Client: The target is an HNH nuclease domain-containing protein from Azospirillum, possibly just one domain of it.

Its sequence is: MSRSKLARRRQRLAKFQDDCCFLCGKPLGIEDGGADAPSTHHFIPLSKGGPCNALTNQVVAHRHCNQMIGDRMPTRKEWRRYLKIMWARGFVDTESDAV

The starting design, an 81-residue minibinder, is: MKKAKELKELIEDLSKIVKSKPKLTSDDVFKVIAFGAVFLGIPPKGNPKDYSKEELKEILSKLKKKYKSMSEEELEELLKD

This is the structural model for those sequences.
């Protein structure tokens, strides 16, 4: 998948989070390259066996928040937040790349 | 209301998948883990690879029993931050 398609997908996912970081809850930055830039956060970290390409394992966080959390497993609070977001997204594990 | 109906349909679909597929996708397992953690209070192991089919079937069976007794208000409360 091209980088522009990934960025557009990330923007769509962020809308289900009110354009706020999954990890800290504060607004996502507009710039793609800054510490506050939106970044794909793998809910189950890749190093812990989380699937890389599954939309059900993807939420959006600040780049810096995503870096700071490392490979920590999600807390119960984060599971609740995750479920609310996934329910709003329709709880689907596929999204068309063309959209 | 709509959430309860969607939950019921999803759980039935996942039950069919877990019963019939010889190899589950991470997405299939991940949905079961998420519902188990939120609705049943089952501590998540986190990694989909750590769950057996038997564990997943047990979680789904408990979810079916649980949602039969839940109101929409109860569902909303469990989703509260």

What is the site like?

Consultant: The target offers a helical, largely hydrophobic surface made of W79, Y82, L83 and W87, flanked by loops bearing I44, P51, T56 and F91. The binder lays its second helix across it, while its first helix and L79 meet target W87. All structures and binding outcomes here are computed, and none is measured.

Client: Each step changes the binder and is compared with the incumbent, the best design so far. What do E6L and N47Y do?

Consultant: The pair ranks worse. In the starting binder, E6 in the first helix hydrogen-bonds to target W87, and loop residue N47 to the backbone of target K48. The variant cannot be placed reliably, so losing those bonds is only a possible cause.

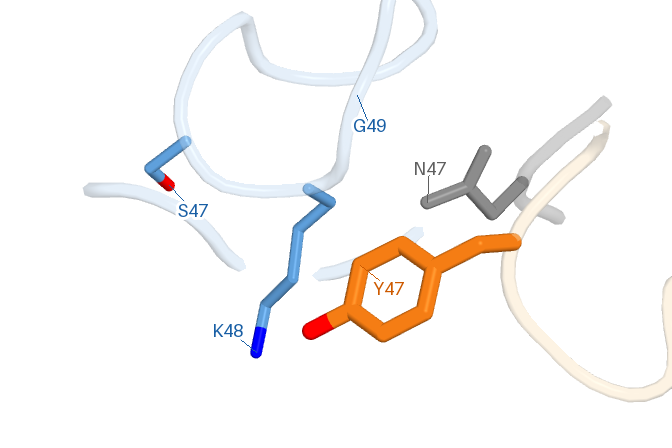
N47Y overlaid on the earlier pose, with the old side chain gray, the new one orange and target S47, K48 and G49 blue. Each close-up shows one of several predicted models, with close polar atoms joined by dashes; some don't hold up in repeat predictions, and the text doesn't count them.

Client: What about F30Q, K45M and D81L?

Consultant: Predicted binding is reduced, again with no trustworthy pose. Binder F30 normally nestles among target F43, I44, T56, N57, W79 and Y82, while D81 forms a salt bridge with target K84 and K45 has no lasting contact. Polar glutamine may suit that partly aromatic pocket poorly, but the changes cannot be separated.

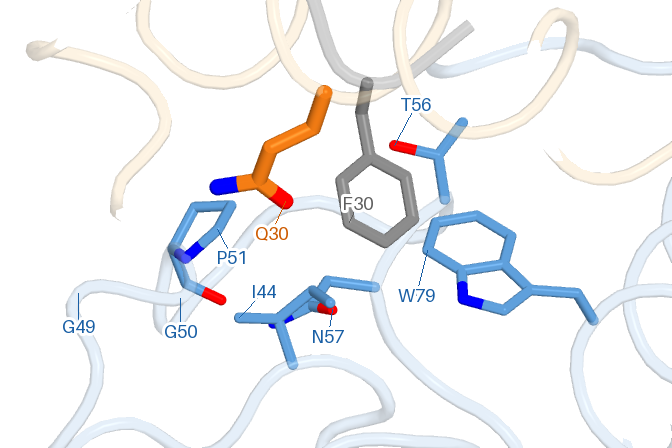
F30Q overlaid on the earlier pose, near target I44, P51, T56, N57 and W79.

Client: And P48S, in the loop after the second helix?

Consultant: It ranks about the same, so the starting design stays. The proline only grazes target G49, and serine finds no stable partner. Some other contacts go too, including binder N47's hydrogen bond to target K48, apparently at little cost.

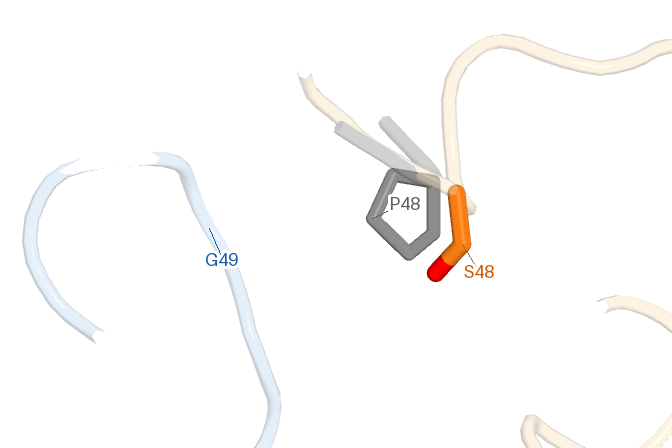
P48S beside target G49.

Client: How does F30M fare?

Consultant: It ranks better and becomes the incumbent. Of the target residues surrounding the phenylalanine, methionine keeps only I44, and binder K3 leaves target W87. The contacts therefore don't explain the gain, though a flexible hydrophobic chain may fit more easily than a rigid ring.

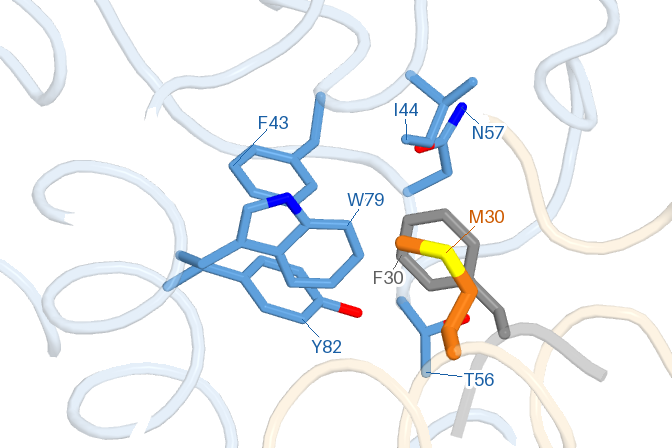
F30M among target F43, I44, T56, N57, W79 and Y82.

Client: What happens with K5E and P43E?

Consultant: Predicted binding is improved, and both are kept. Neither position, in the first helix and a loop respectively, touches the target consistently before or after. Added negative charge might complement the site's lysines and arginines, but that is conjecture.

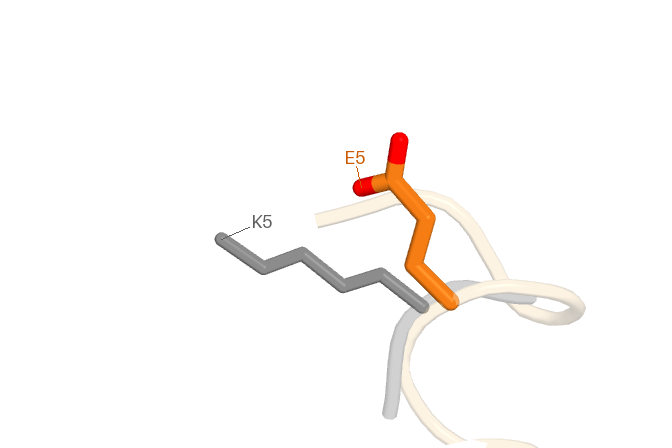
K5E, with no target residue near enough to draw.

Client: Suppose S26H, V38N and G46E go in together?

Consultant: Predicted binding is essentially unchanged, and the incumbent stays. Histidine adds target I44 to serine's contact with P51. Asparagine keeps valine's packing on target R80 and L83, but hydrogen-bonds to the W79 backbone in place of R76. Glutamate pairs with target K48, which glycine hardly reached. The pose shifts, with binder E43 gaining a salt bridge to target R76 and binder D81 losing its own, so gains and losses may cancel.

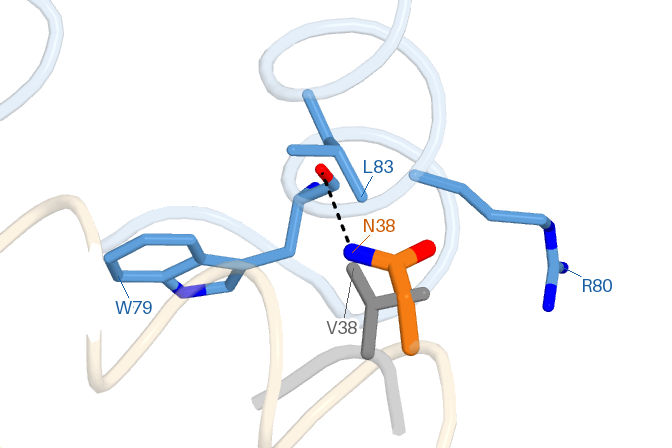
V38N with target W79, R80 and L83.

Client: Does L10K, in the first helix, make a difference?

Consultant: The ranking hardly moves, and the change is not adopted. Lysine rests against target W87 as leucine does, probably because its long carbon chain can also lie along an aromatic ring.

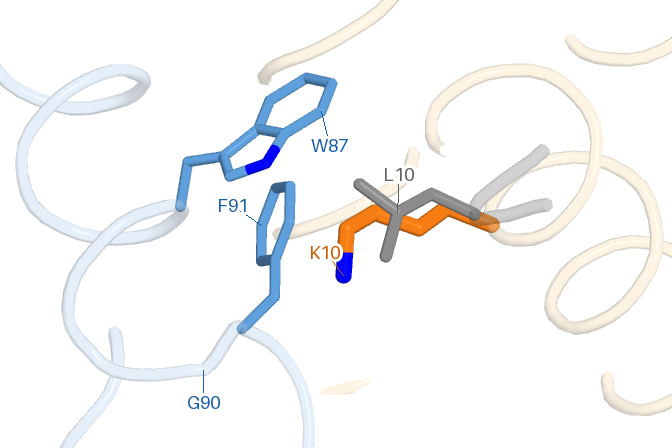
L10K near target W87, G90 and F91.

Client: What about reversing a charge with K31E?

Consultant: That ranks about level, leaving the incumbent in place. Either side chain leans from the second helix onto target F91, which suggests that the sign of the charge matters little here. Binder D81's salt bridge to target K84 disappears without an evident penalty.

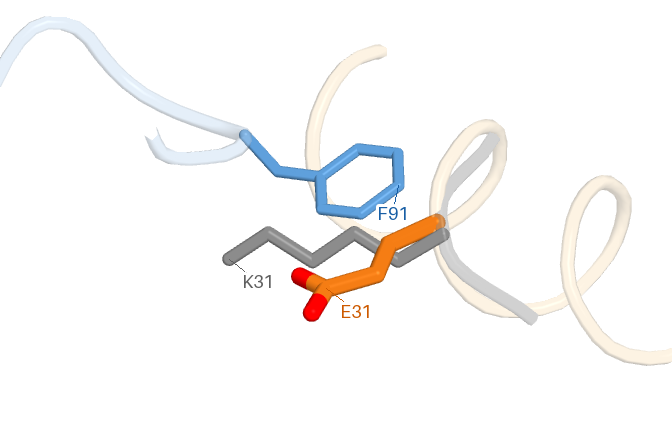
K31E beside target F91.

Client: How do L10K, S26D and A37V do as a set?

Consultant: They are predicted to strengthen binding, and all carry forward. Each keeps its target packing partner, respectively W87, P51 and W79, although position 37 loses a backbone hydrogen bond to target R76. Meanwhile binder D27 gains target A54 and a hydrogen bond to the L55 backbone, and binder K31 reaches target T56. The start of the second helix may sit more snugly. L10K was neutral alone, which hints at the other changes without isolating either.

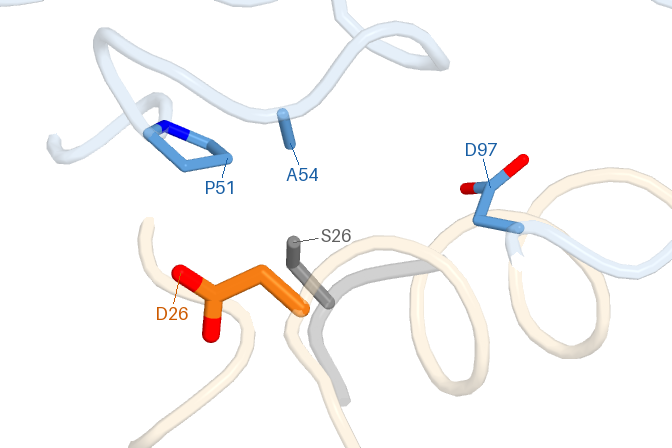
S26D with target P51, A54 and D97.

Client: And K31L with G46A?

Consultant: This pair ranks better and joins the incumbent. Leucine gives up lysine's hydrogen bond to the backbone of target F91, but still packs against T56 and F91 and adds M86. A nonpolar side chain plausibly suits that methionine and phenylalanine. Alanine, like glycine, only brushes the target, though it may share the credit. Elsewhere, binder M30 gains target P51, and binder K3 replaces E6 and K10 in packing against target W87.

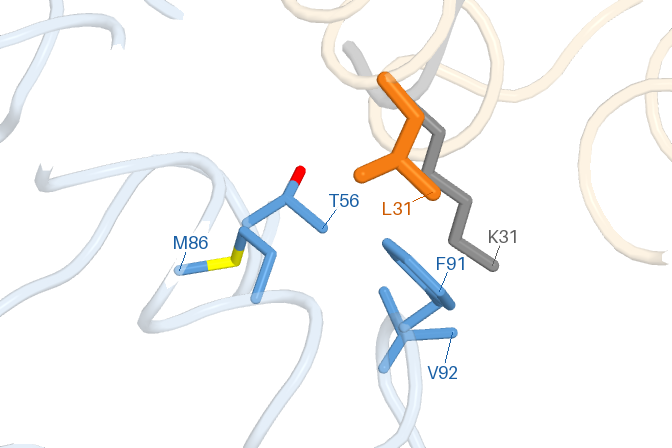
K31L among target T56, M86, F91 and V92.

Client: What does N47W do?

Consultant: It is predicted to weaken binding and is dropped. Tryptophan covers target G50 as well as G49, asparagine's partner, but binder L31 loses target T56. A glycine stretch probably offers a large ring little to bury itself in.

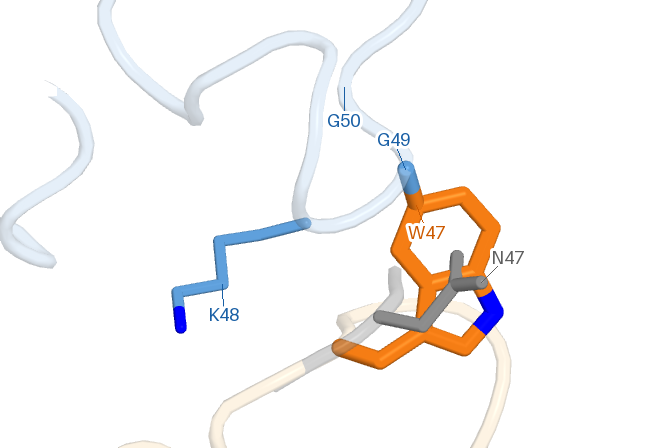
N47W beside target K48, G49 and G50.

Client: How about K3P and M30W?

Consultant: That variant ranks far worse. Proline all but loses lysine's contact with target W87, and tryptophan retains methionine's target partners I44 and P51 but not N57. Target R76 also loses its hydrogen bonds to the binder backbone at G41 and I42, and a salt bridge that E43 makes in the incumbent. The ring may be too bulky, or proline may disturb the first helix, or both.

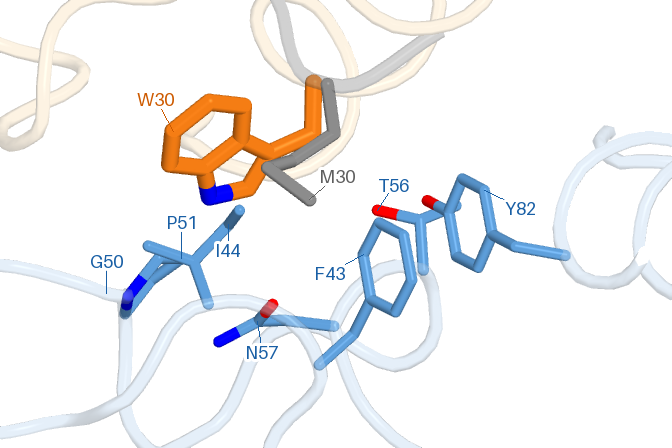
M30W amid target F43, I44, P51, T56, N57 and Y82.

Client: And A34W alone?

Consultant: Predicted binding is sharply reduced. Alanine, midway along the second helix, sits against target W79 and Y82. Tryptophan additionally reaches target L83 and F91, but binder L31 loses target M86 and binder V38 loses target R80. The likely reading is that the large ring props the helix away from its other partners.

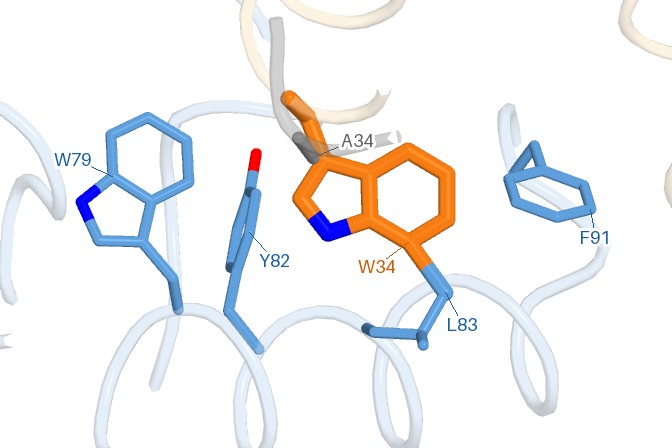
A34W against target W79, Y82, L83 and F91.

Client: What comes of D26Y, F35Y and L78F?

Consultant: Together they rank worse. Binder Y26 keeps target P51 and adds a hydrogen bond to N57, while Y35 keeps target L83 but loses F91. Position 78 skims target R80 either way. Binder D27 loses target A54 and its hydrogen bonds to the L55 and T56 backbone, which may outweigh the new contacts.

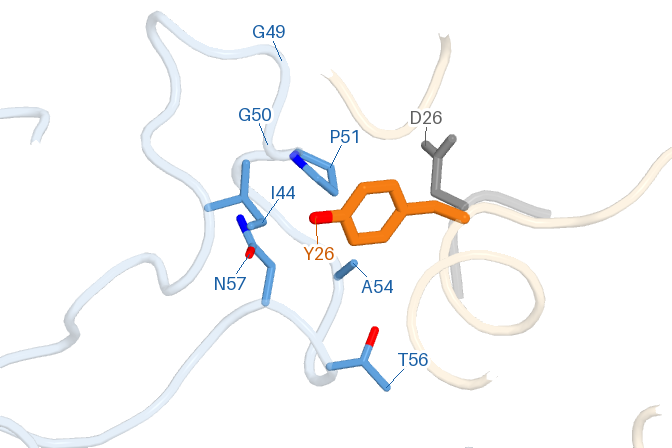
D26Y near target I44, P51, A54, T56 and N57.

Client: Where do K2T and I33T land?

Consultant: They rank better, giving a new incumbent. Position 2 has no regular target partner, and threonine at 33 lies against target W79 as isoleucine did. Binder M30 trades target P51 for T56 and Y82, and binder A46 settles against target K48, although the backbone bonds from binder G41 and I42 to target R76 go. The smaller side chain may let the helix adjust, but its effect is not isolated.

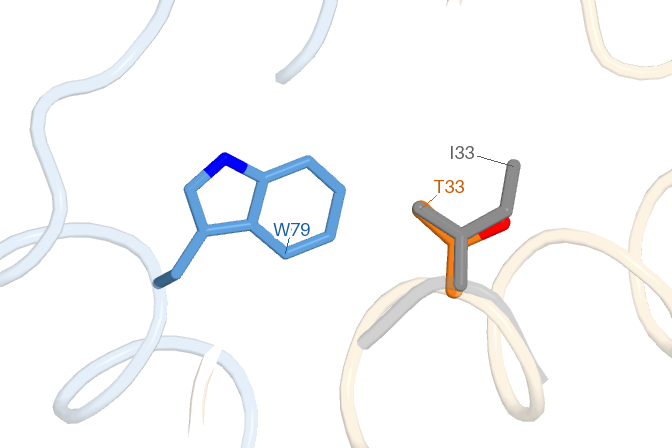
I33T beside target W79.

Client: What about K65E and Y67V, in the third helix?

Consultant: Predicted binding is improved, so both stay. Neither position engages the target before or after, and the only new contact is binder M30 regaining target P51. An indirect effect through fold or charge is possible, but the contacts leave the cause open.

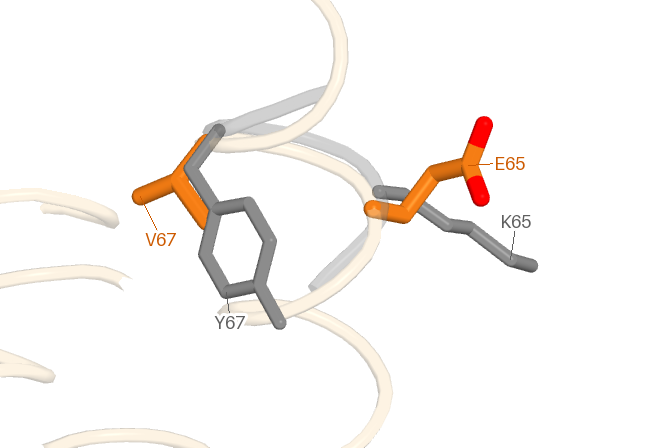
K65E and Y67V, with no target residue close enough to show.

Client: And N47S with L79A?

Consultant: The combination ranks worse. Serine stays on target G49 and adds a hydrogen bond to its backbone, but neighbouring binder A46 loses target K48 and M73. In the fourth helix, alanine still touches target W87 but lacks leucine's backbone hydrogen bond to target K84. Either change could be responsible.

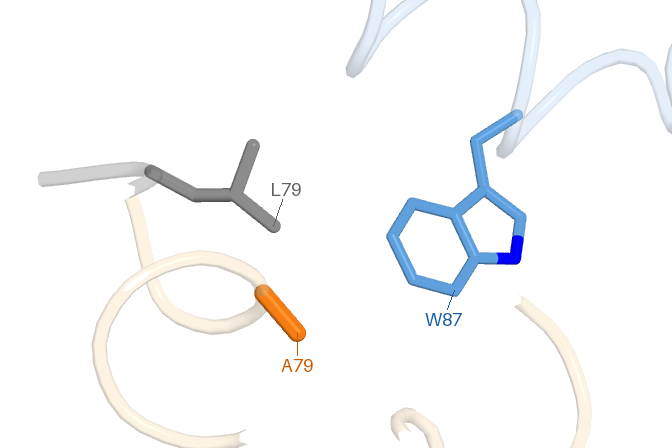
L79A beside target W87, with the old binder overlaid on the new pose.

Client: How do K10N and K80F compare with the incumbent?

Consultant: They are predicted to weaken binding. Position 10, now against target F91, keeps that contact. Near the binder's end, phenylalanine packs against target K84, but the backbone hydrogen bond that K80 makes to target R80 is gone, and binder K3 leaves target W87. The new packing may not repay those losses.

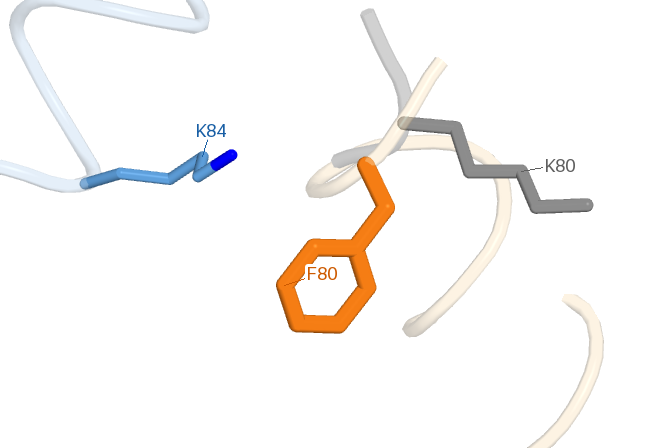
K80F beside target K84.

Client: What do L7K and L79W give?

Consultant: Predicted binding is reduced. Both positions keep touching target W87, and the new tryptophan adds packing on target L83 and K84. However, target W87 loses binder K3 and its hydrogen bond with binder E6, even as it gains binder K10 and F35. Extra charge or bulk may unsettle the arrangement around that ring.

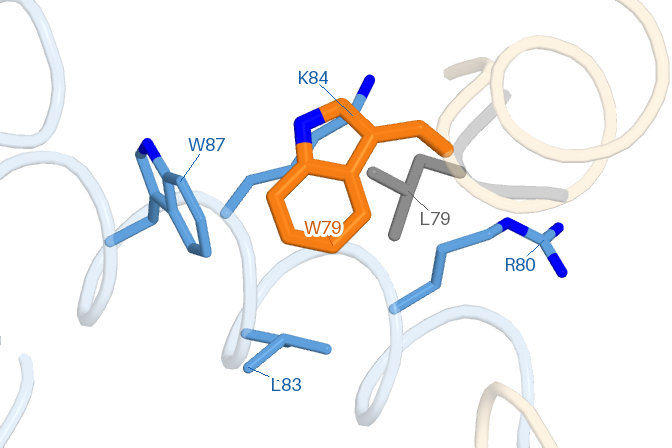
Binder L79W with target R80, L83, K84 and W87.

Client: Which design is best overall?

Consultant: The one carrying K2T, K5E, L10K, S26D, F30M, K31L, I33T, A37V, P43E, G46A, K65E and Y67V. It ranks far better than the start, and its interface is predicted with confidence.

Its sequence is: MTKAEELKEKIEDLSKIVKSKPKLTDDDVMLVTAFGVVFLGIEPKANPKDYSKEELKEILSKLKEKVKSMSEEELEELLKD

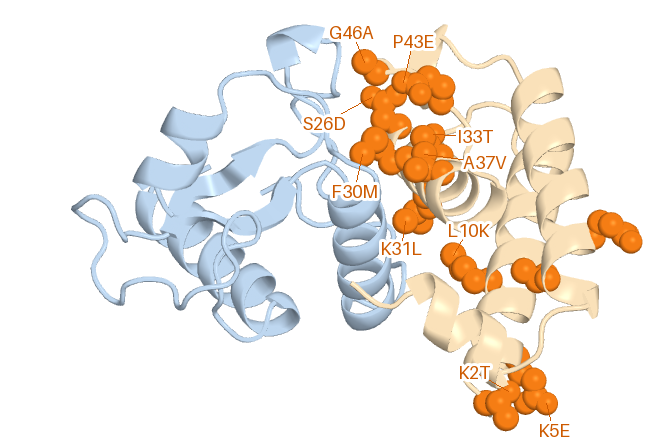
The whole final complex, with the target pale blue, the binder pale orange and side chains that differ from the start as orange spheres.

Client: So what does this target want from a binder?

Consultant: The predictions favor a second helix with a mostly hydrophobic face of well-matched sizes. The clearest evidence is for flexible methionine over phenylalanine at 30, facing target I44, P51 and Y82, and small alanine over tryptophan at 34, against target W79 and Y82. Leucine at 31 by target M86 and F91, and threonine at 33 and valine at 37 on target W79, are favored as parts of combinations. Binder F35, V38 and F39 cover target L83.

Around that core, the best design has binder D27 hydrogen-bonded to the backbone of target L55 and T56. Binder K3, E6, L7 and L79 surround target W87, and the binder backbone at 79 and 80 bonds to target K84 and R80.

The predictions argue against tryptophan at binder 34 or 47 and, less certainly because other changes came along, against glutamine or tryptophan at 30 and replacing L79. They tend to disfavor a larger side chain that gains contacts while its neighbours lose theirs.